The binder covers a patch on an Enterobacterales acetyltransferase where nonpolar side chains, from helices and a strand, lie beside exposed backbone groups and a positively charged edge. It is a 65-residue minibinder that meets this surface mostly through its first helix. None of these designs was made or tested in a lab; all structures and binding effects are predictions.

Target sequence: METVKLAIVKFSAERVLNFENFSCGRPELDEFLKKHLAKQHADNILKAYLLVTEDVIPEVMGFYTVSGGSYAKANMTRAYQKQVPYRETSCITLGRLAVDQRLARRGFGTQLIIDALRVAYYAADAVGIYSVMVEAKDDAAAAFYRKMGFIPLKSEDNELKFFFPVASIPALL

Starting binder: MTWEELMIYVRILNRLGGAGAEENIKKMTPEEVIERLKEAGFNEEANDEEMEKMYKLLEKIKKEQ

Structure prediction before any mutation:
């Protein structure tokens, strides 16, 4: 796909998509897309957004999922804790994010994250959502989220969770 | 502002308190902002090259005020 135009669209069970060749380098994410995403979407466990080609039958080249979540405000730094009057902070969880290996390191992971932030920003018009939260699977993902402007959340065991304040999202849009 | 510069700026804002920190940053010298970032532990995340890019961006923004 040397010059193919790509778009991000919301998952719809009625849309015919080609995802059989999807491979992001993590088999559990490949399996999730192929076997689990549609049902979890239908059951409102998550919503998903897909990076697709502009073909008659679009090919899926990436995706992310979002769902509701919360975390203790004590896990944020003091500057942020004082902005939240409750012990729990409402968030959107960025659950899974994957890009096909054919598009690796070409900026599409960044594009998917920016789109997830956009989706969260508009969802915040309908419900109180303070931030977007994500858990990095390893140190490389953590470094990537830090460079995107995500902020570490304190953790008892592991500091691979991060948040991005909804109020900061307009600067990226 | 380039995309790279925008991402650096957002990273600075978010480490110093988010969108509400912007007015405070405008009142500070680039050196003061860098010291505040170091106090927040940012120098443990960012290498010298990244810190230098941040300093240069802050200088550019201050000059254009």
């Amino acid at each position: 796909m040397e010059t193919v135009k790509l778009a991000i669209v919301k998952f719809s069970a009625e849309r015919v998509l080609n995802f059989e060749n999807f491979s992001c380098g993590r088999p559990e994410l490949d399996e999730f897309l192929k076997k689990h995403l549609a049902k979890q979407h239908a059951d409102n466990i998550l919503k998903a957004y897909l990076l697709v080609t502009e073909d008659v039958i679009p090919e899926v080249m990436g995706f992310y999922t979002v769902s509701g979540g919360s975390y203790a405000k004590a896990n944020m730094t003091r500057a942020y804790q004082k902005q939240v009057p409750y012990r729990e902070t409402s968030c959107i969880t960025l659950g899974r994010l994957a890009v096909d290996q054919r598009l690796a390191r070409r900026g599409f992971g960044t594009q998917l994250i920016i789109d997830a932030l956009r989706v969260a920003y508009y969802a915040a018009d309908a419900v109180g959502i303070y931030s977007v939260m994500v858990e990095a699977k390893d140190d490389a993902a953590a470094a990537f989220y830090r460079k995107m402007g995500f902020i570490p959340l304190k953790s008892e065991d592991n500091e691979l969770k991060f948040f991005f304040p909804v109020a900061s999202i307009p600067a990226l849009l | 502002m380039t995309w790279e510069e925008l991402m650096i700026y957002v990273r600075i804002l978010n480490r110093l308190g988010g969108a509400g920190a912007e007015e405070n940053i405008k009142k500070m010298t680039p050196e003061e902002v860098i010291e505040r970032l170091k106090e927040a532990g940012f120098n443990e995340e960012a290498n010298d090259e990244e810190m230098e890019k941040m300093y240069k961006l802050l200088e550019k923004i201050k000059k254009e005020q």

Each variant makes one change to the current lead, which at first is the starting binder.

## Variant 1: G to L at position 17

The binder's G17 sits in the loop after helix 1, where its backbone hydrogen-bonds to target Q83. Leucine is predicted to be very harmful. No reliable bound arrangement emerges, perhaps because this turn needs a backbone shape that glycine adopts more easily.

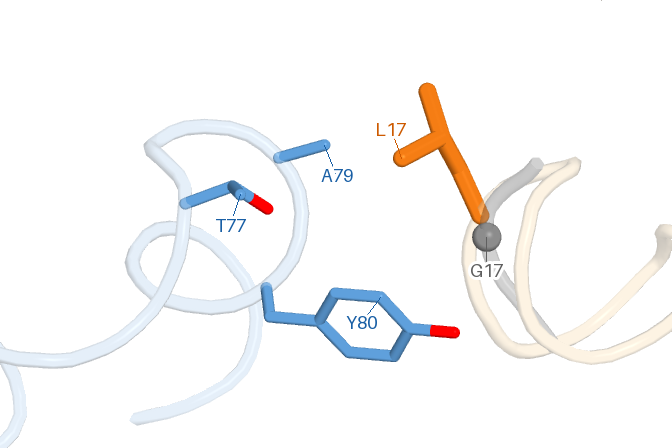
G to L at position 17, with the old residue in gray, the new one in orange, and target T77, A79 and Y80 in blue. Throughout, dashed lines are the polar contacts of just the one model drawn; a bond that most other predictions lack is treated as absent in the text.

## Variant 2: L to R at position 6

On binder helix 1, L6 rests against target L172. Predicted binding improves with arginine, and this becomes the current lead. R6 touches the same leucine, so the contacts alone don't explain the gain. Its long stem may preserve the packing while its charged tip suits a partly exposed site.

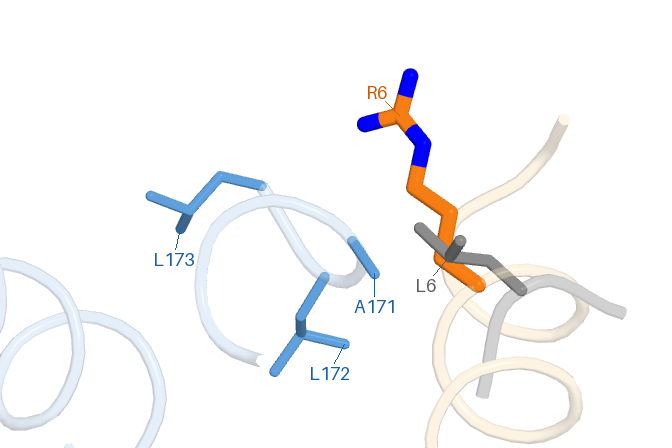
L to R at position 6, beside target A171, L172 and L173.

## Variant 3: L to A at position 13

L13, in binder helix 1, only grazes target Y80, S168 and A171. Trimming it is predicted to be harmless, and the lead stays. A13 still brushes Y80, while binder R6 trades its L172 contact for a hydrogen bond to the A171 backbone. The leucine apparently contributes little.

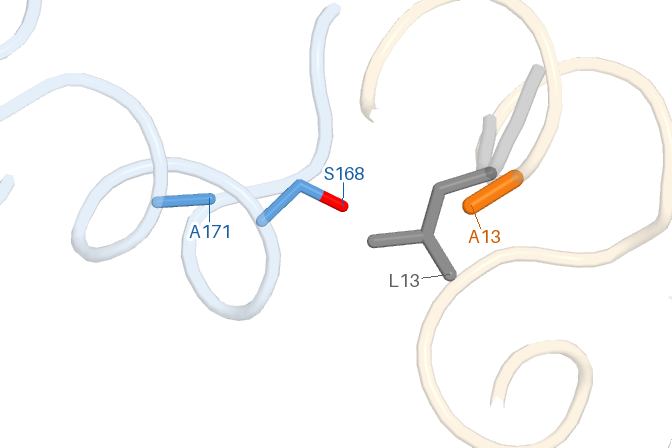
L to A at position 13, near target S168 and A171.

## Variant 4: R to W at position 6

The lead's R6 lies against target L172. Tryptophan here is expected to hurt badly. The binder can no longer be placed with confidence, possibly because a broad, rigid ring cannot fit where arginine bends.

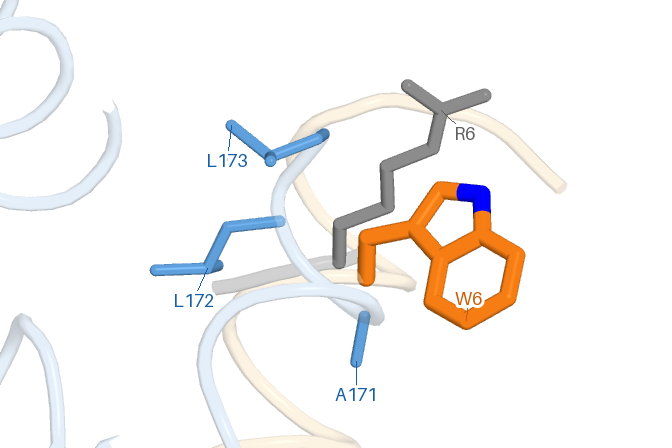
R to W at position 6, with target A171, L172 and L173.

## Variant 5: F to I at position 42

F42 lies in a binder loop and has no lasting contact with the target. Predicted affinity increases with isoleucine, which joins R6 in the current lead. I42 makes no steady contact either, so the interface offers no explanation; an effect on the binder's own fold is possible.

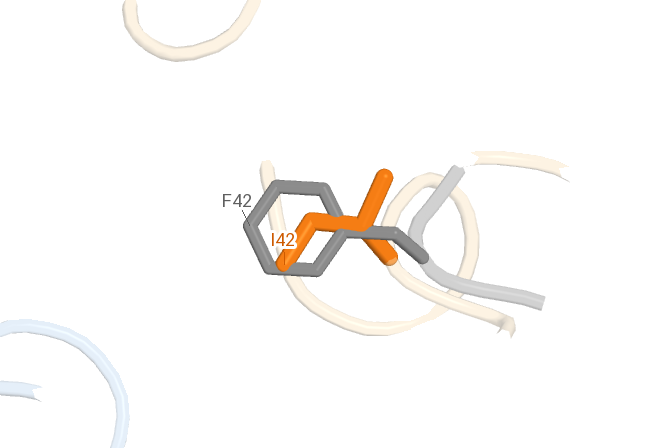
F to I at position 42, with no target residue near enough to draw.

## Variant 6: R to D at position 11

From binder helix 1, R11 lies across target R146, K147 and G149 and hydrogen-bonds to the R146 backbone. Aspartate sharply reduces predicted binding. D11 reaches only G149. Elsewhere, binder E45 loses contact with R146 and binder R15 ends up near that like charge, although binder W3 gains target L172. Aspartate probably lacks both the reach and the hydrogen-bond donor this site favors, despite its complementary charge.

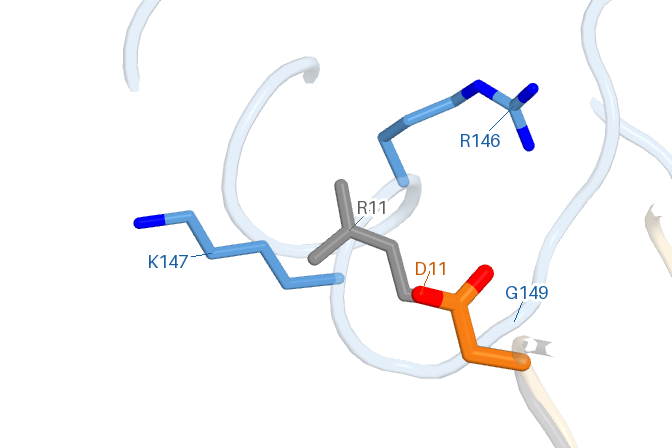
R to D at position 11, facing target R146, K147 and G149.

## Variant 7: V to E at position 10

The binder's V10 nestles against target F164 and S168 from the middle of helix 1. Predicted affinity decreases steeply with glutamate. The modelled complex is too uncertain to read contacts from, but burying a charge in this largely nonpolar spot is a likely cause.

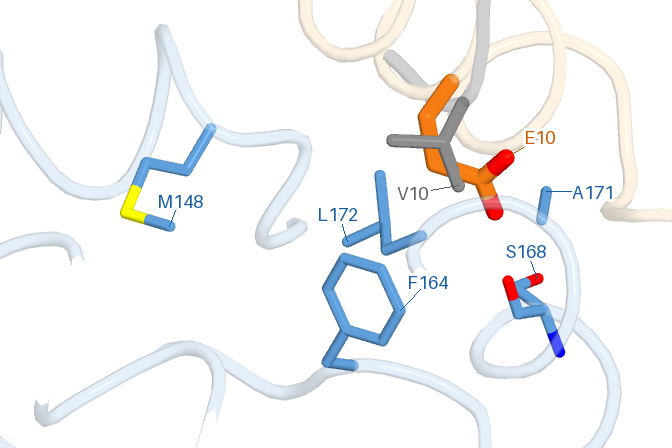
V to E at position 10, among target M148, F164, S168, A171 and L172.

## Variant 8: G to A at position 18

G18, in the binder loop after helix 1, hydrogen-bonds through its backbone to target Y80. Predicted binding is unchanged, so the lead keeps glycine. A18 retains the bond and adds packing against Y80 and P165, and binder W3 gains target L172. Binder M7 and A19 lose their contacts with L172 and A167, respectively, which may cancel the gains.

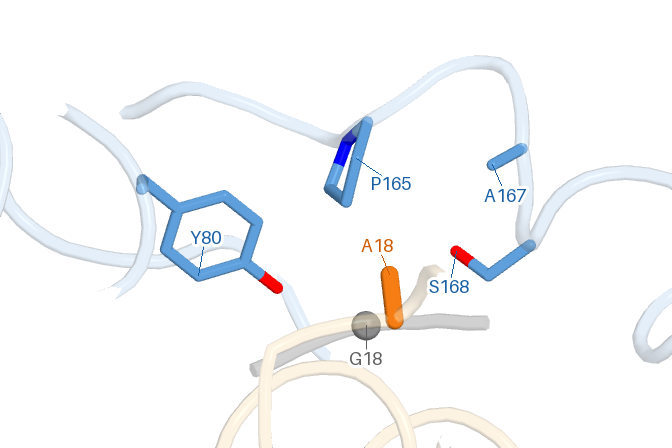
G to A at position 18, near target Y80, P165, A167 and S168.

## Variant 9: M to L at position 7

M7 on binder helix 1 touches target M148 and L172. Leucine is predicted to be harmless, though it is not carried forward. It meets the same residues, suggesting that either medium-sized nonpolar side chain will serve.

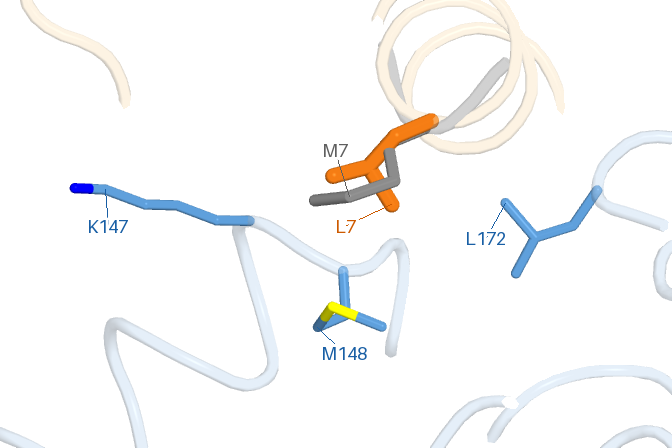
M to L at position 7, beside target K147, M148 and L172.

## Variant 10: W to L at position 3

Near the start of helix 1, binder W3 leans on target T110 and I114. Leucine is predicted to be helpful, and the current lead now carries L3, R6 and I42. Only the I114 contact remains. A smaller aliphatic group may fit this target helix more comfortably, even though it touches less.

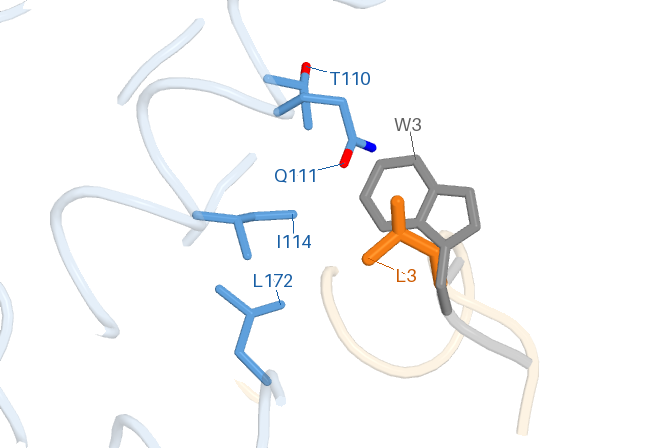
W to L at position 3, with target T110, Q111, I114 and L172.

## Variant 11: N to I at position 14

Late in helix 1, binder N14 hydrogen-bonds to target S168 and the G149 backbone, touches I151 and P165, and bonds to Y80 through its own backbone. Isoleucine is expected to hurt greatly.

I14 keeps the Y80 bond and contacts G149, I151, F164, P165 and S168, but its side chain cannot hydrogen-bond. Binder R15 gains a bond to the target F150 backbone, while binder Y9, G17 and A19 lose their links to A171, Q83 and S168, respectively. Extra packing seems a poor substitute for asparagine's well-placed polar groups.

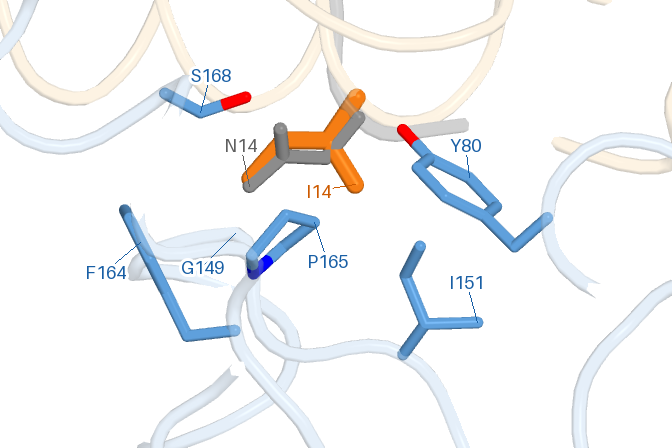
N to I at position 14, among target Y80, G149, I151, F164, P165 and S168.

## Variant 12: A to E at position 19

A19, in binder helix 2, touches target A167 and makes a backbone hydrogen bond to S168. Glutamate leaves predicted binding about the same, and the lead holds. E19 merely skims target Q83, and binder G17 and G18 lose their bonds to Q83 and Y80. The contacts don't explain why this costs so little.

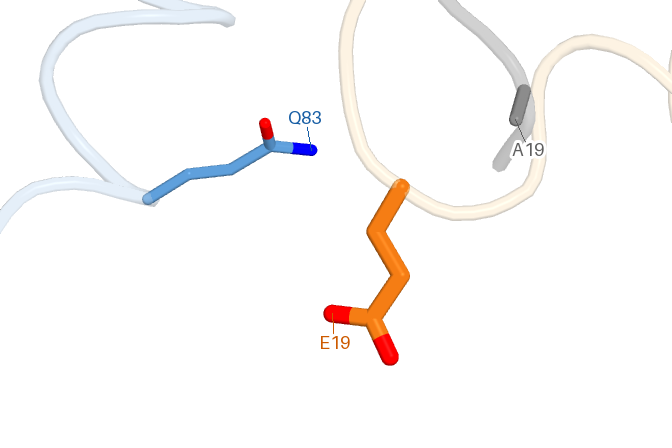
A to E at position 19, near target Q83, with the old binder laid onto the new pose.

## Variant 13: A to W at position 19

The same binder alanine, set against target A167 and bonded to S168, now becomes tryptophan. Predicted affinity decreases. W19 touches A167 but lacks the S168 bond. Since glutamate loses that bond without penalty, the ring's bulk is the likelier problem.

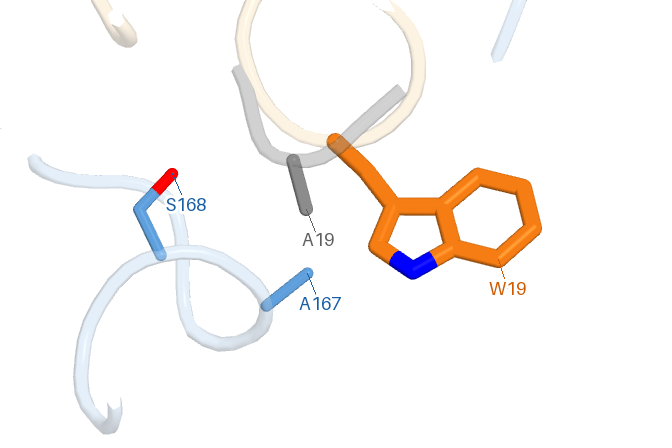
A to W at position 19, beside target A167 and S168.

## Variant 14: R to Y at position 6

In the current lead, R6 both touches target L172 and hydrogen-bonds to its backbone. Tyrosine is predicted to be strongly harmful. Y6 keeps the packing without the bond; binder A19 also loses its S168 bond, while binder M7 gains target T110. Together with leucine and tryptophan, this suggests that the site prefers a long, flexible hydrogen-bond donor.

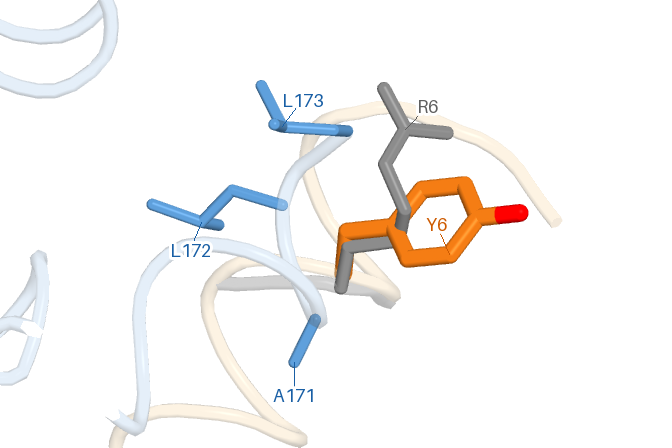
R to Y at position 6, next to target A171, L172 and L173.

## Variant 15: R to Y at position 15

Toward the end of helix 1, binder R15 makes only glancing contact with target I151 and P152. Tyrosine is expected to neither help nor hurt, so arginine stays. Y15 settles against I151, a contact that may be too peripheral to matter.

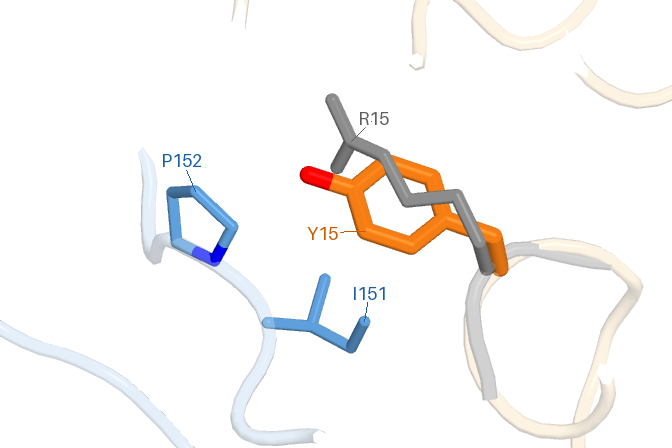
R to Y at position 15, near target I151 and P152.

## Variant 16: A to M at position 19

Binder A19 again starts with its target A167 contact and backbone bond to S168. Predicted binding is unchanged with methionine, which is not adopted. M19 lies against both residues without the bond, and binder Y9 loses target A171. Like glutamate, methionine may be flexible enough to adjust where tryptophan cannot.

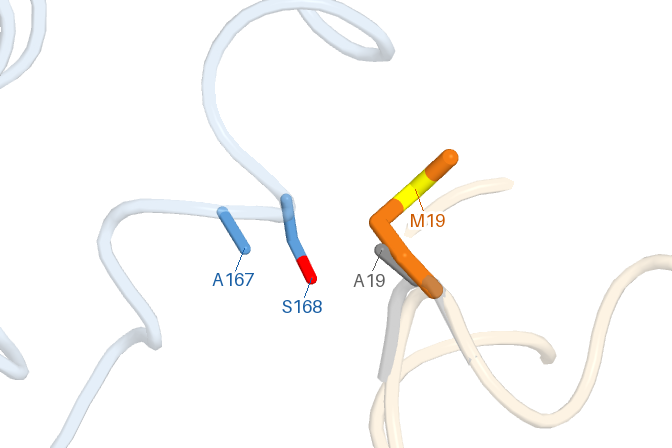
A to M at position 19, with target A167 and S168.

## What this target wants

The best design combines W to L at position 3, L to R at position 6 and F to I at position 42. Its predicted binding is much improved over the start, and its interface is modelled with confidence.

Final binder: MTLEERMIYVRILNRLGGAGAEENIKKMTPEEVIERLKEAGINEEANDEEMEKMYKLLEKIKKEQ

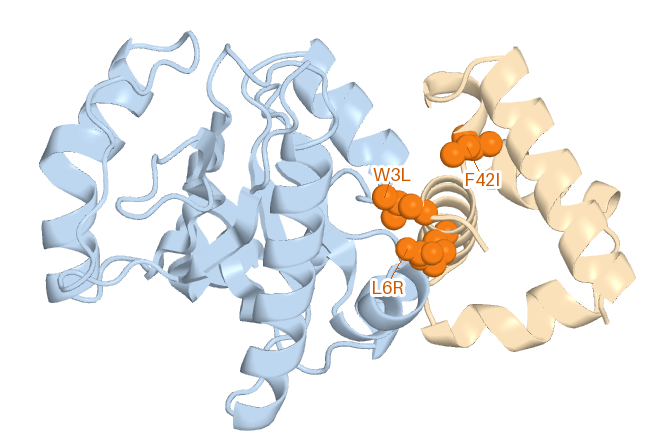
The final complex, with the target in pale blue, the binder in pale orange, and the changed side chains L3, R6 and I42 as orange spheres.

The predictions favor a binder helix with modestly sized nonpolar side chains along one face: leucine at 3 against target I114, methionine or leucine at 7 against M148 and L172, and valine at 10 against F164 and L172. Around these, they favor polar side chains that reach the target's backbone: arginine at 6 for L172, arginine at 11 for R146, and asparagine at 14 for G149, with a further bond to S168.

They also prefer glycine at binder position 17 and, for unclear reasons, isoleucine at 42, while 13, 15 and 18 tolerate the changes tried and 19 accepts small or flexible residues. The changes to avoid, by these predictions, are aromatic rings at 6, acids at 10 or 11, isoleucine in place of N14, leucine at 17 and tryptophan at 19.